# Reading a nanobody interface on YoeB

The surface that concerns us is a stretch of strands on the bacterial endoribonuclease YoeB. Leucine, valine, isoleucine and tyrosine side chains lie across its middle, and glutamates line its edges, from a helix on one side to the C-terminal tail on the other.

The target's sequence was: MKKIAFEPEAFEQLGLWTIEDKKIFKKILELIKDIQREPFSGIGKPEALKYELQGYWSRRITDEHRLVYKVEEDLIIILSCKYHYE

The starting nanobody, 121 residues long, was: EVQLVESGGGLVQPGGSLRLSCAASGFTFSSHFMYWVRQAPGKGLEWVSEISSSGGYIKYPDSVKGRFTISRDNAKNTLYLQMNSLRPEDTAVYYCAKLRVSPGSVGLDYRGQGTLVTVSS

Computed backbone of the complex, before any changes:
Amino acid sequence: MKKIAFEPEAFEQLGLWTIEDKKIFKKILELIKDIQREPFSGIGKPEALKYELQGYWSRRITDEHRLVYKVEEDLIIILSCKYHYE
Amino acid sequence: EVQLVESGGGLVQPGGSLRLSCAASGFTFSSHFMYWVRQAPGKGLEWVSEISSSGGYIKYPDSVKGRFTISRDNAKNTLYLQMNSLRPEDTAVYYCAKLRVSPGSVGLDYRGQGTLVTVSS
């Protein structure tokens, strides 16, 4: 089973979800467990990202929020679990 | 607001070296993966390097591996690209970027003007 590494921004986002919406927090944990079992298929409509993000994947947390991750040999890196308006 | 300002480009002969810098502001630089991408004349954007928030994870495509070195100084909010053994095919505008996650969309954010690197005899 691959280890999970959160980038600091993603970890902060996860913590904020415990305050803002516990259902979203629980969904993120569900998605991460599913990624550990099968990184490239499963719940949340896994999608390989294209172009300069080739090698990255996303899963839908909600219609608007995405779990963005990258799969390495022994590690899954979580880069984001919340959108930002920019 | 997010700002990324690239510098350090110029004209250099083949085999030469340049060090690019990217000054970042408007976000918590030390919490983000950072990227270098480039665009050669008449071509699309090409990924050149990536570095994790701590600097502990770094990757390059085969085209630059062994010649280019990405680094960061989180105390100065600055990303670097040391380019050695430059070749004519490295001629491009170089951009630094960060991950952009908007509602329903994921991409890279290259807000700077870039810095031109020209490798020519």

Every structure and binding outcome here was a computational prediction, and none came from an assay. Residues are numbered sequentially along each chain, without an antibody numbering scheme. Each step mutated the best design so far, which I will call the parent.

## The helix edge and the CDR3 tip

We began in CDR1 with S31→D and F33→Y, which raised a flag for possible affinity loss. Binder S31 had grazed target E7, P8 and E9, while F33 rested against target E7, I77 and L79. The mutant could not be placed reliably. An aspartate near glutamates may have been repelled, or the added hydroxyl may have suited the nonpolar patch poorly.

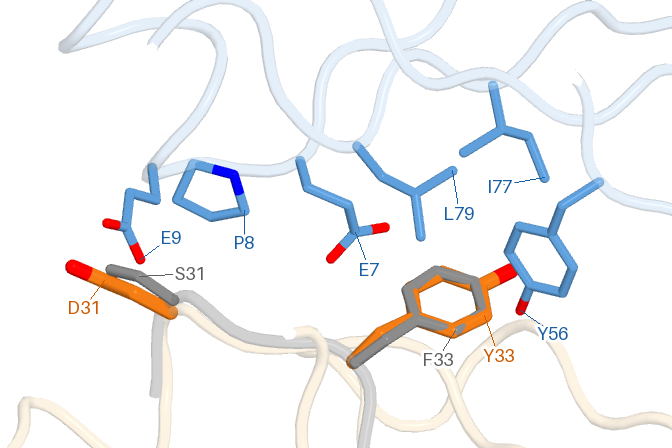
F33→Y and S31→D are shown near target E7, E9, I77 and L79, with old side chains gray, new ones orange and target residues blue. The close-ups each come from a single predicted structure, whose polar contacts are dashed; the text counts only contacts that most of the models share.

Next came S31→A with P103→K, predicted to leave affinity about as it was. Alanine grazed the same target residues as serine. In CDR3, lysine kept proline's contacts with target E64 and Y83 but lost Y85. The pair seemed tolerated, and the parent stayed.

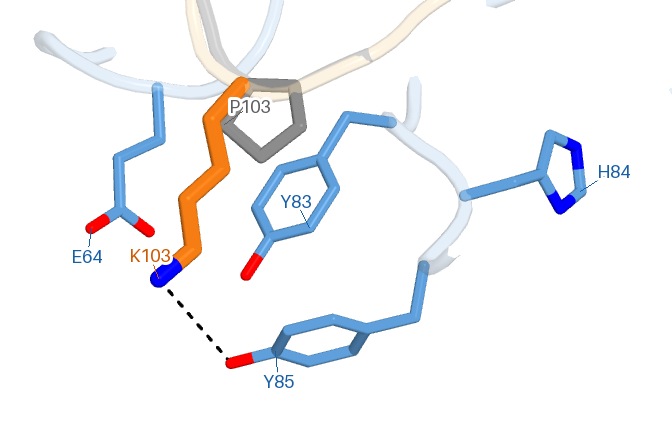
P103→K is shown with target E64, Y83, H84 and Y85.

V106→I, alone, was classed as affinity-reducing in the prediction. This CDR3 valine had sat against target L49, R66 and V68, and with isoleucine no dependable binding arrangement emerged. Perhaps this parent's loop could not accommodate the extra carbon.

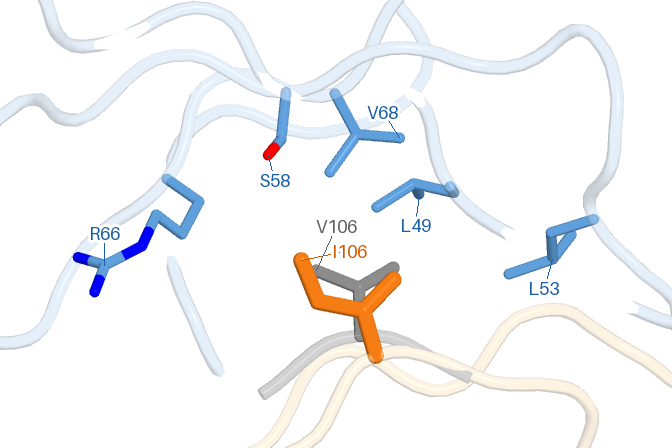
V106→I is shown among target L49, R66 and V68.

S31→H with S53→K drew a flag for a possible large affinity loss. Binder S53, in CDR2, had been hydrogen-bonded to target E7, with backbone taking part, and the mutant found no convincing placement. Lysine beside glutamate sounds attractive, but a long side chain probably could not reproduce serine's close geometry. The histidine may also have contributed.

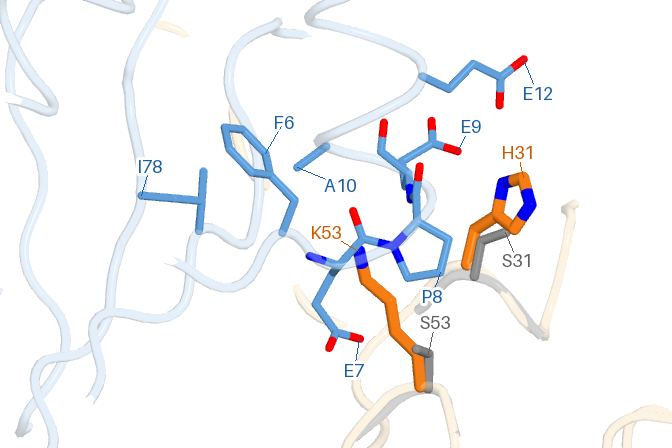
S53→K and S31→H are laid onto the parent's pose near target E7, P8 and E9.

F33→R, S53→D and G107→L together were predicted to weaken affinity greatly. No reliable complex emerged, leaving several suspects. Arginine brought charge to a position facing target I77 and L79, aspartate put an acid beside target E7, and leucine added bulk where glycine had just reached target L53.

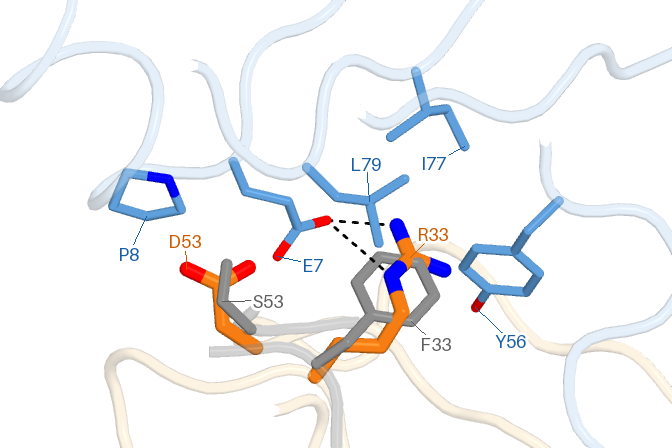
F33→R and S53→D are shown with target E7, I77 and L79.

H32→N, F33→M and P103→K were classed together as likely affinity-enhancing. Where histidine had only brushed the helix edge, binder N32 hydrogen-bonded to target E9. The flexible M33 kept contact with target L79 and exchanged packing on E7 and I77 for a backbone hydrogen bond to E7. Binder K103 lay against target E64 and Y83, while G104 lost its backbone bond to that glutamate. Since P103→K had earlier been part of a neutral pair, the CDR1 mutations seemed the likelier cause. All three were carried forward.

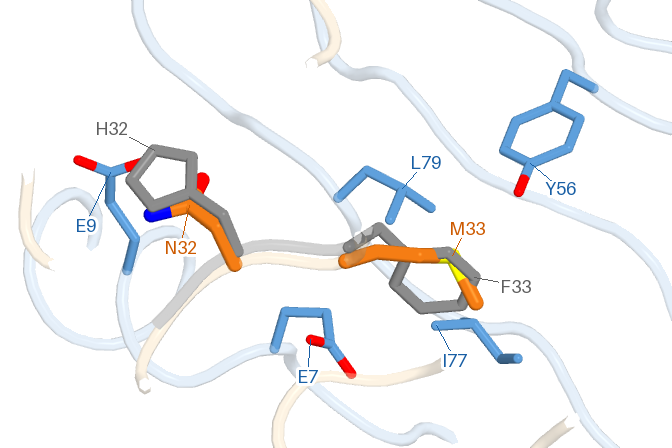
F33→M and H32→N are shown with target E7, E9, I77 and L79.

## CDR3 along the strands and tail

On this parent, V101→Y was flagged as a possible affinity loss. Valine had nestled against target R66 and V68, its backbone hydrogen-bonded to that of target H84. Tyrosine touched V68, S80 and H84 but lost the backbone bond, and CDR1 lost hydrogen bonds to target E7 and E9. The ring may have shifted the whole binder.

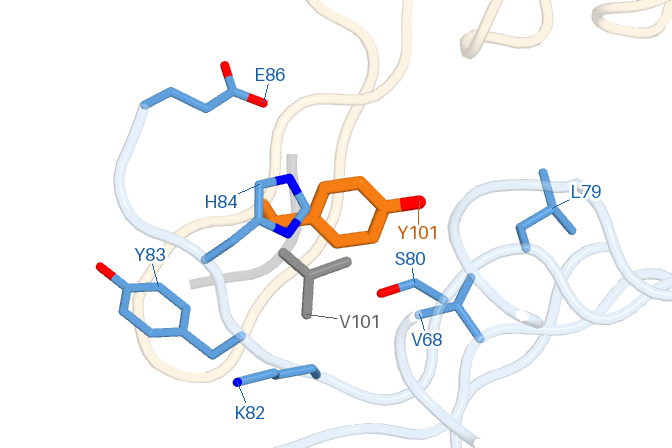
V101→Y is shown with target V68, S80 and H84.

K98→Y was computed to weaken affinity. The lysine had been just within reach of target E9, whereas tyrosine found no lasting partner, and binder M33 lost its backbone bond to target E7. A positive charge near this acidic edge may have helped even without close contact.

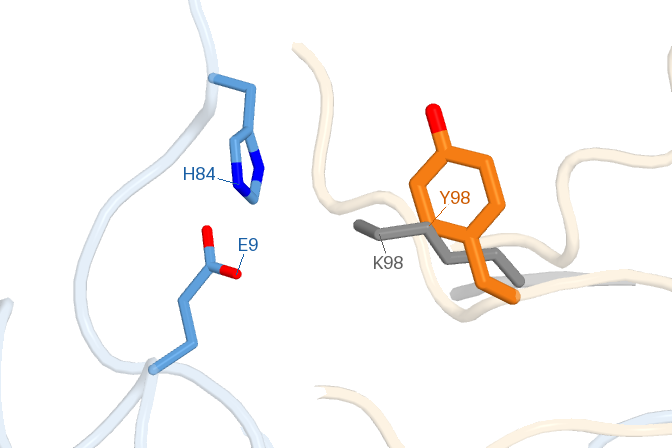
K98→Y is shown with target E9 and H84.

V101→W was classed as strongly affinity-reducing in the model. Like tyrosine, tryptophan reached target V68, S80 and H84 while giving up the backbone bond to H84, and binder N32 again lost its bond to target E9. The bigger ring fared worse, suggesting a site suited to a compact side chain.

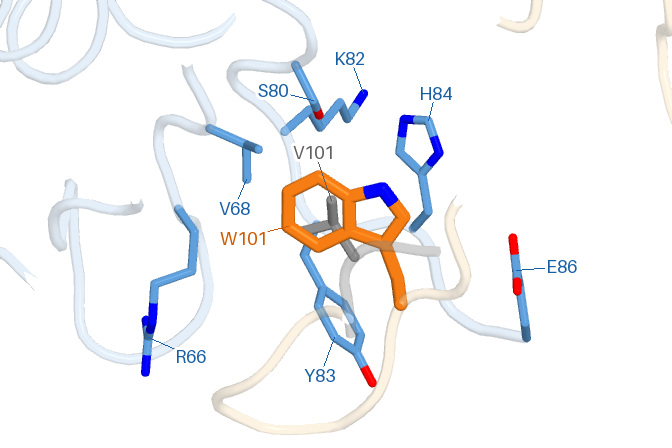
V101→W is shown with target R66, V68, S80 and H84.

## CDR2 and the nonpolar middle

S52→Y, S53→K and R100→K raised a flag for a possible steep fall in affinity. In the parent, S52 had skimmed target E7, S53 had hydrogen-bonded to it, and R100 had formed a salt bridge with target E86. The mutant had no trustworthy pose. Lysine preserved the charge at position 100, so I would suspect CDR2 first.

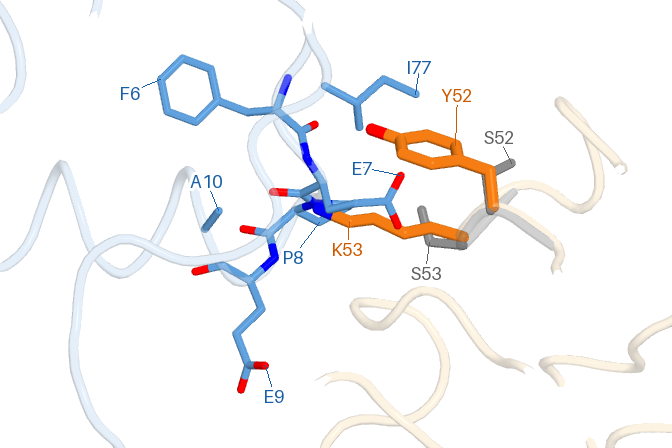
S53→K and S52→Y are laid onto the parent's pose near target E7, P8 and I77.

V106→Y was expected to weaken affinity sharply. Tyrosine kept valine's contacts with target L49, R66 and V68 and added S58. Elsewhere, however, binder S31, W47 and E50 lost their packing against target E9, E52 and Y56, respectively. The ring may have gained local contact by unseating the wider interface.

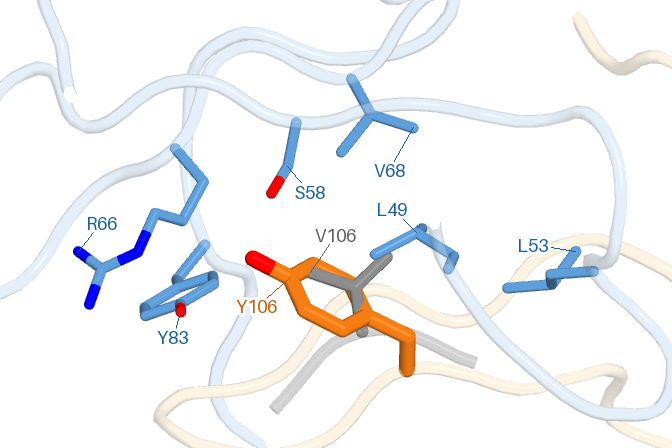
V106→Y is shown among target L49, S58, R66 and V68.

S52→R with L99→N was classed, by prediction, as strongly affinity-reducing. Binder L99 had covered target V68 and L79, and the mutant could not be positioned with confidence. Polar asparagine was plausibly a poor cover for those side chains, though arginine may also have crowded the approach to target E7.

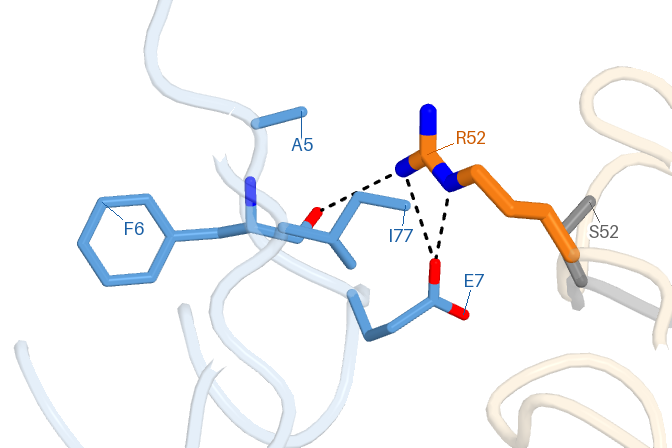
S52→R is shown with target A5, F6, E7 and I77.

G107→M with L108→F was flagged for a possible large affinity loss. Methionine, like glycine, hardly met target L53, while phenylalanine kept leucine's contact there and added target E52. Meanwhile binder L99 came off target V68, and V106 off target R66. Added bulk or lost glycine flexibility might have distorted CDR3, but the contacts did not explain so large a drop.

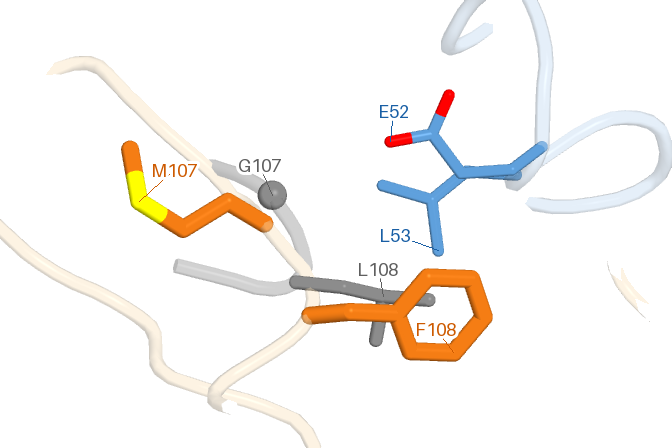
L108→F and G107→M are shown beside target E52 and L53.

Then V106→I was tried on the current parent, and it was predicted to improve affinity. Isoleucine met the same target residues as valine: L49, R66 and V68. Binder M33 gained packing on target E7, V101 reached target S80, and L99 traded target V68 for L53. This same mutation had lost on the starting design, so its value evidently depended on the mutations adopted since. This mutant became the parent.

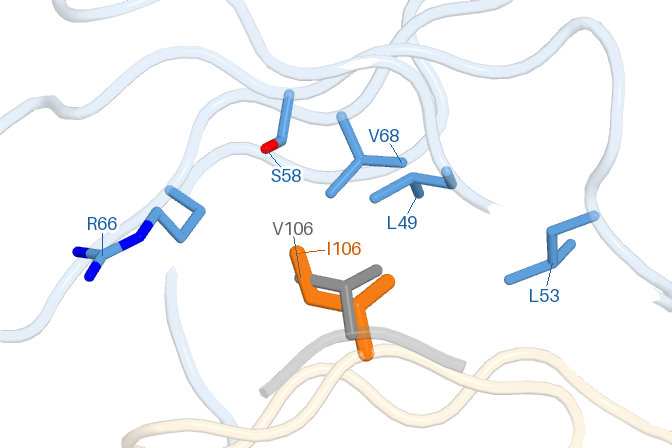
V106→I is shown with target L49, L53, S58, R66 and V68.

## The acidic rim

S53→Q with S102→I fell into the strongly affinity-reducing class of predictions. Binder S53 had bonded to target E7 and leaned on P8, while S102 lightly touched target Y83 and H84. No credible complex was found. Losing the small serine at 53 was again a plausible cause, though the step did not isolate it.

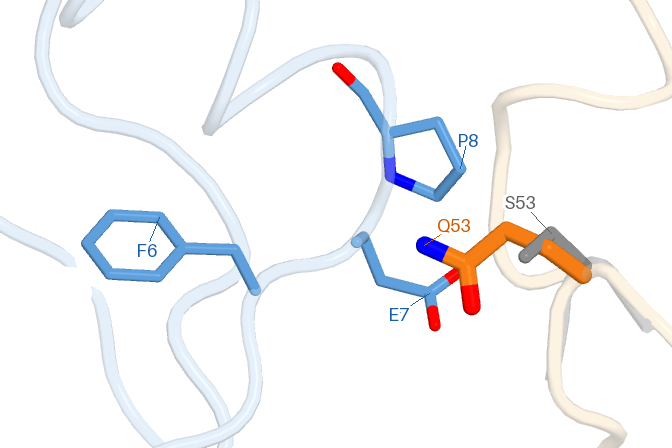
S53→Q is laid onto the parent's pose beside target F6, E7 and P8.

S52→Y with R100→L drew a flag for possible affinity loss. Tyrosine did more than serine had, lying against target E7 and I77 and hydrogen-bonding to E72. But leucine gave up arginine's salt bridge to target E86, and binder M33 lost its packing on target E7 and L79. Those losses apparently outweighed the gains.

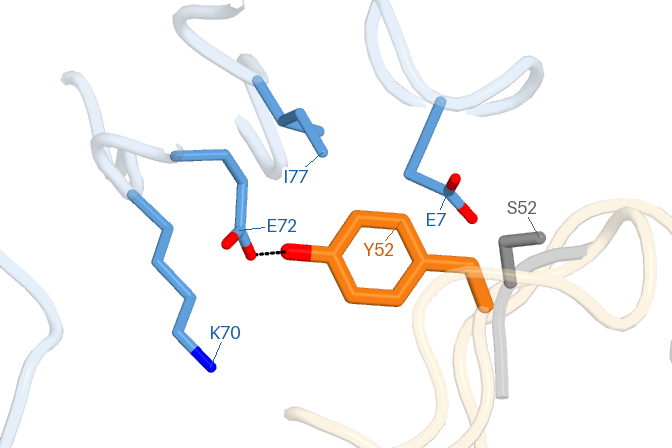
S52→Y is shown with target E7, K70, E72 and I77.

S31→I with S102→A was modelled as weakening affinity greatly. In this parent, S31 touched target P8 and shared a backbone hydrogen bond with target E9. Isoleucine touched both but lost that bond. Binder M33 also lost its bond to target E7, and K98 its salt bridge to target E9. Alanine at 102 stayed as peripheral as serine, so crowding in CDR1 seemed the likelier explanation.

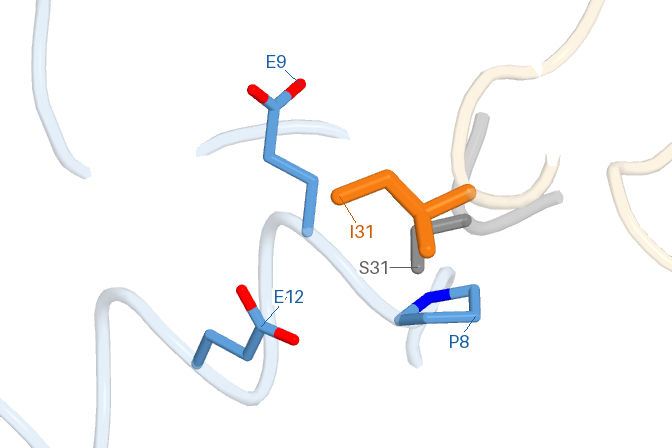
S31→I is shown with target P8, E9 and E12.

S31→A with D109→G was classed as affinity-enhancing in the prediction. Alanine fitted against target P8 and E9 while preserving the backbone bond to E9. Glycine made no steady contact, but it removed a negative charge near target E52. Relief of that repulsion may have helped, as may the compact packing at 31; the step could not separate them. Both were carried forward.

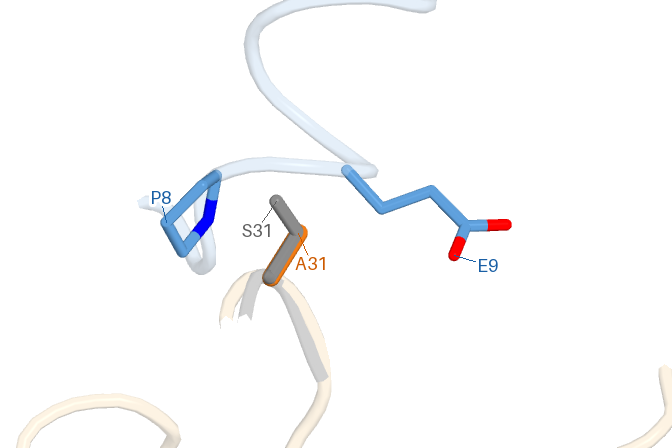
S31→A is shown beside target P8 and E9.

S53→M with V101→Q was flagged as a possible large affinity loss. The parent's S53 had hydrogen-bonded to target E7, and its V101 had touched target V68 and paired with the backbone of target H84. The mutant had no dependable placement, perhaps because longer side chains disturbed both anchors at once.

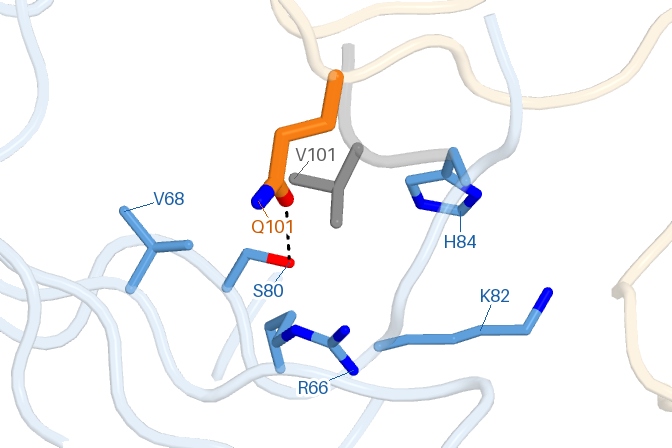
V101→Q is shown with target R66, V68, S80 and H84.

## The whole interface

The best design carried S31→A, H32→N, F33→M, P103→K, V106→I and D109→G. It was predicted to bind far better than the start, with moderate confidence in its modelled interface.

Its sequence was: EVQLVESGGGLVQPGGSLRLSCAASGFTFSANMMYWVRQAPGKGLEWVSEISSSGGYIKYPDSVKGRFTISRDNAKNTLYLQMNSLRPEDTAVYYCAKLRVSKGSIGLGYRGQGTLVTVSS

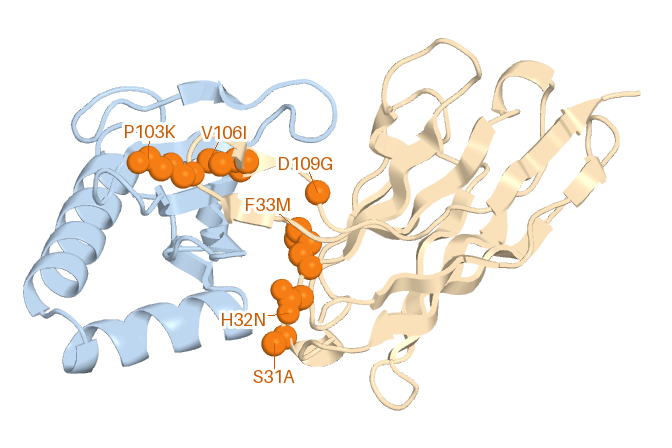
The final complex is shown with the target pale blue, the binder pale orange and the side chains that differ from the start as orange spheres.

So what did this target want from a binder? At the helix edge, the predictions favored close hydrogen bonding: a small residue at binder position 31, asparagine at 32 facing target E9, and methionine at 33 and serine at 53 facing target E7. Every mutant that replaced S53 fared far worse, although each carried other mutations too.

Across the middle, they favored moderately sized aliphatic side chains. Binder L99, V101, I106 and L108 together covered target L49, L53, V68 and L79, with the backbone of V101 bonded to target H84. Isoleucine at 106 helped only after other mutations were in place. Binder Y35, E50, Y57 and K59 supplied polar contacts to target Y56, K70 and E72, but were never varied.

Around the rim, the favored design kept binder K98 and R100 opposite target E9 and E86, and had no acid at 109. Above all, the predictions argued against aromatic rings at binder positions 101 and 106, and against added bulk that won new contacts at the cost of backbone hydrogen bonds.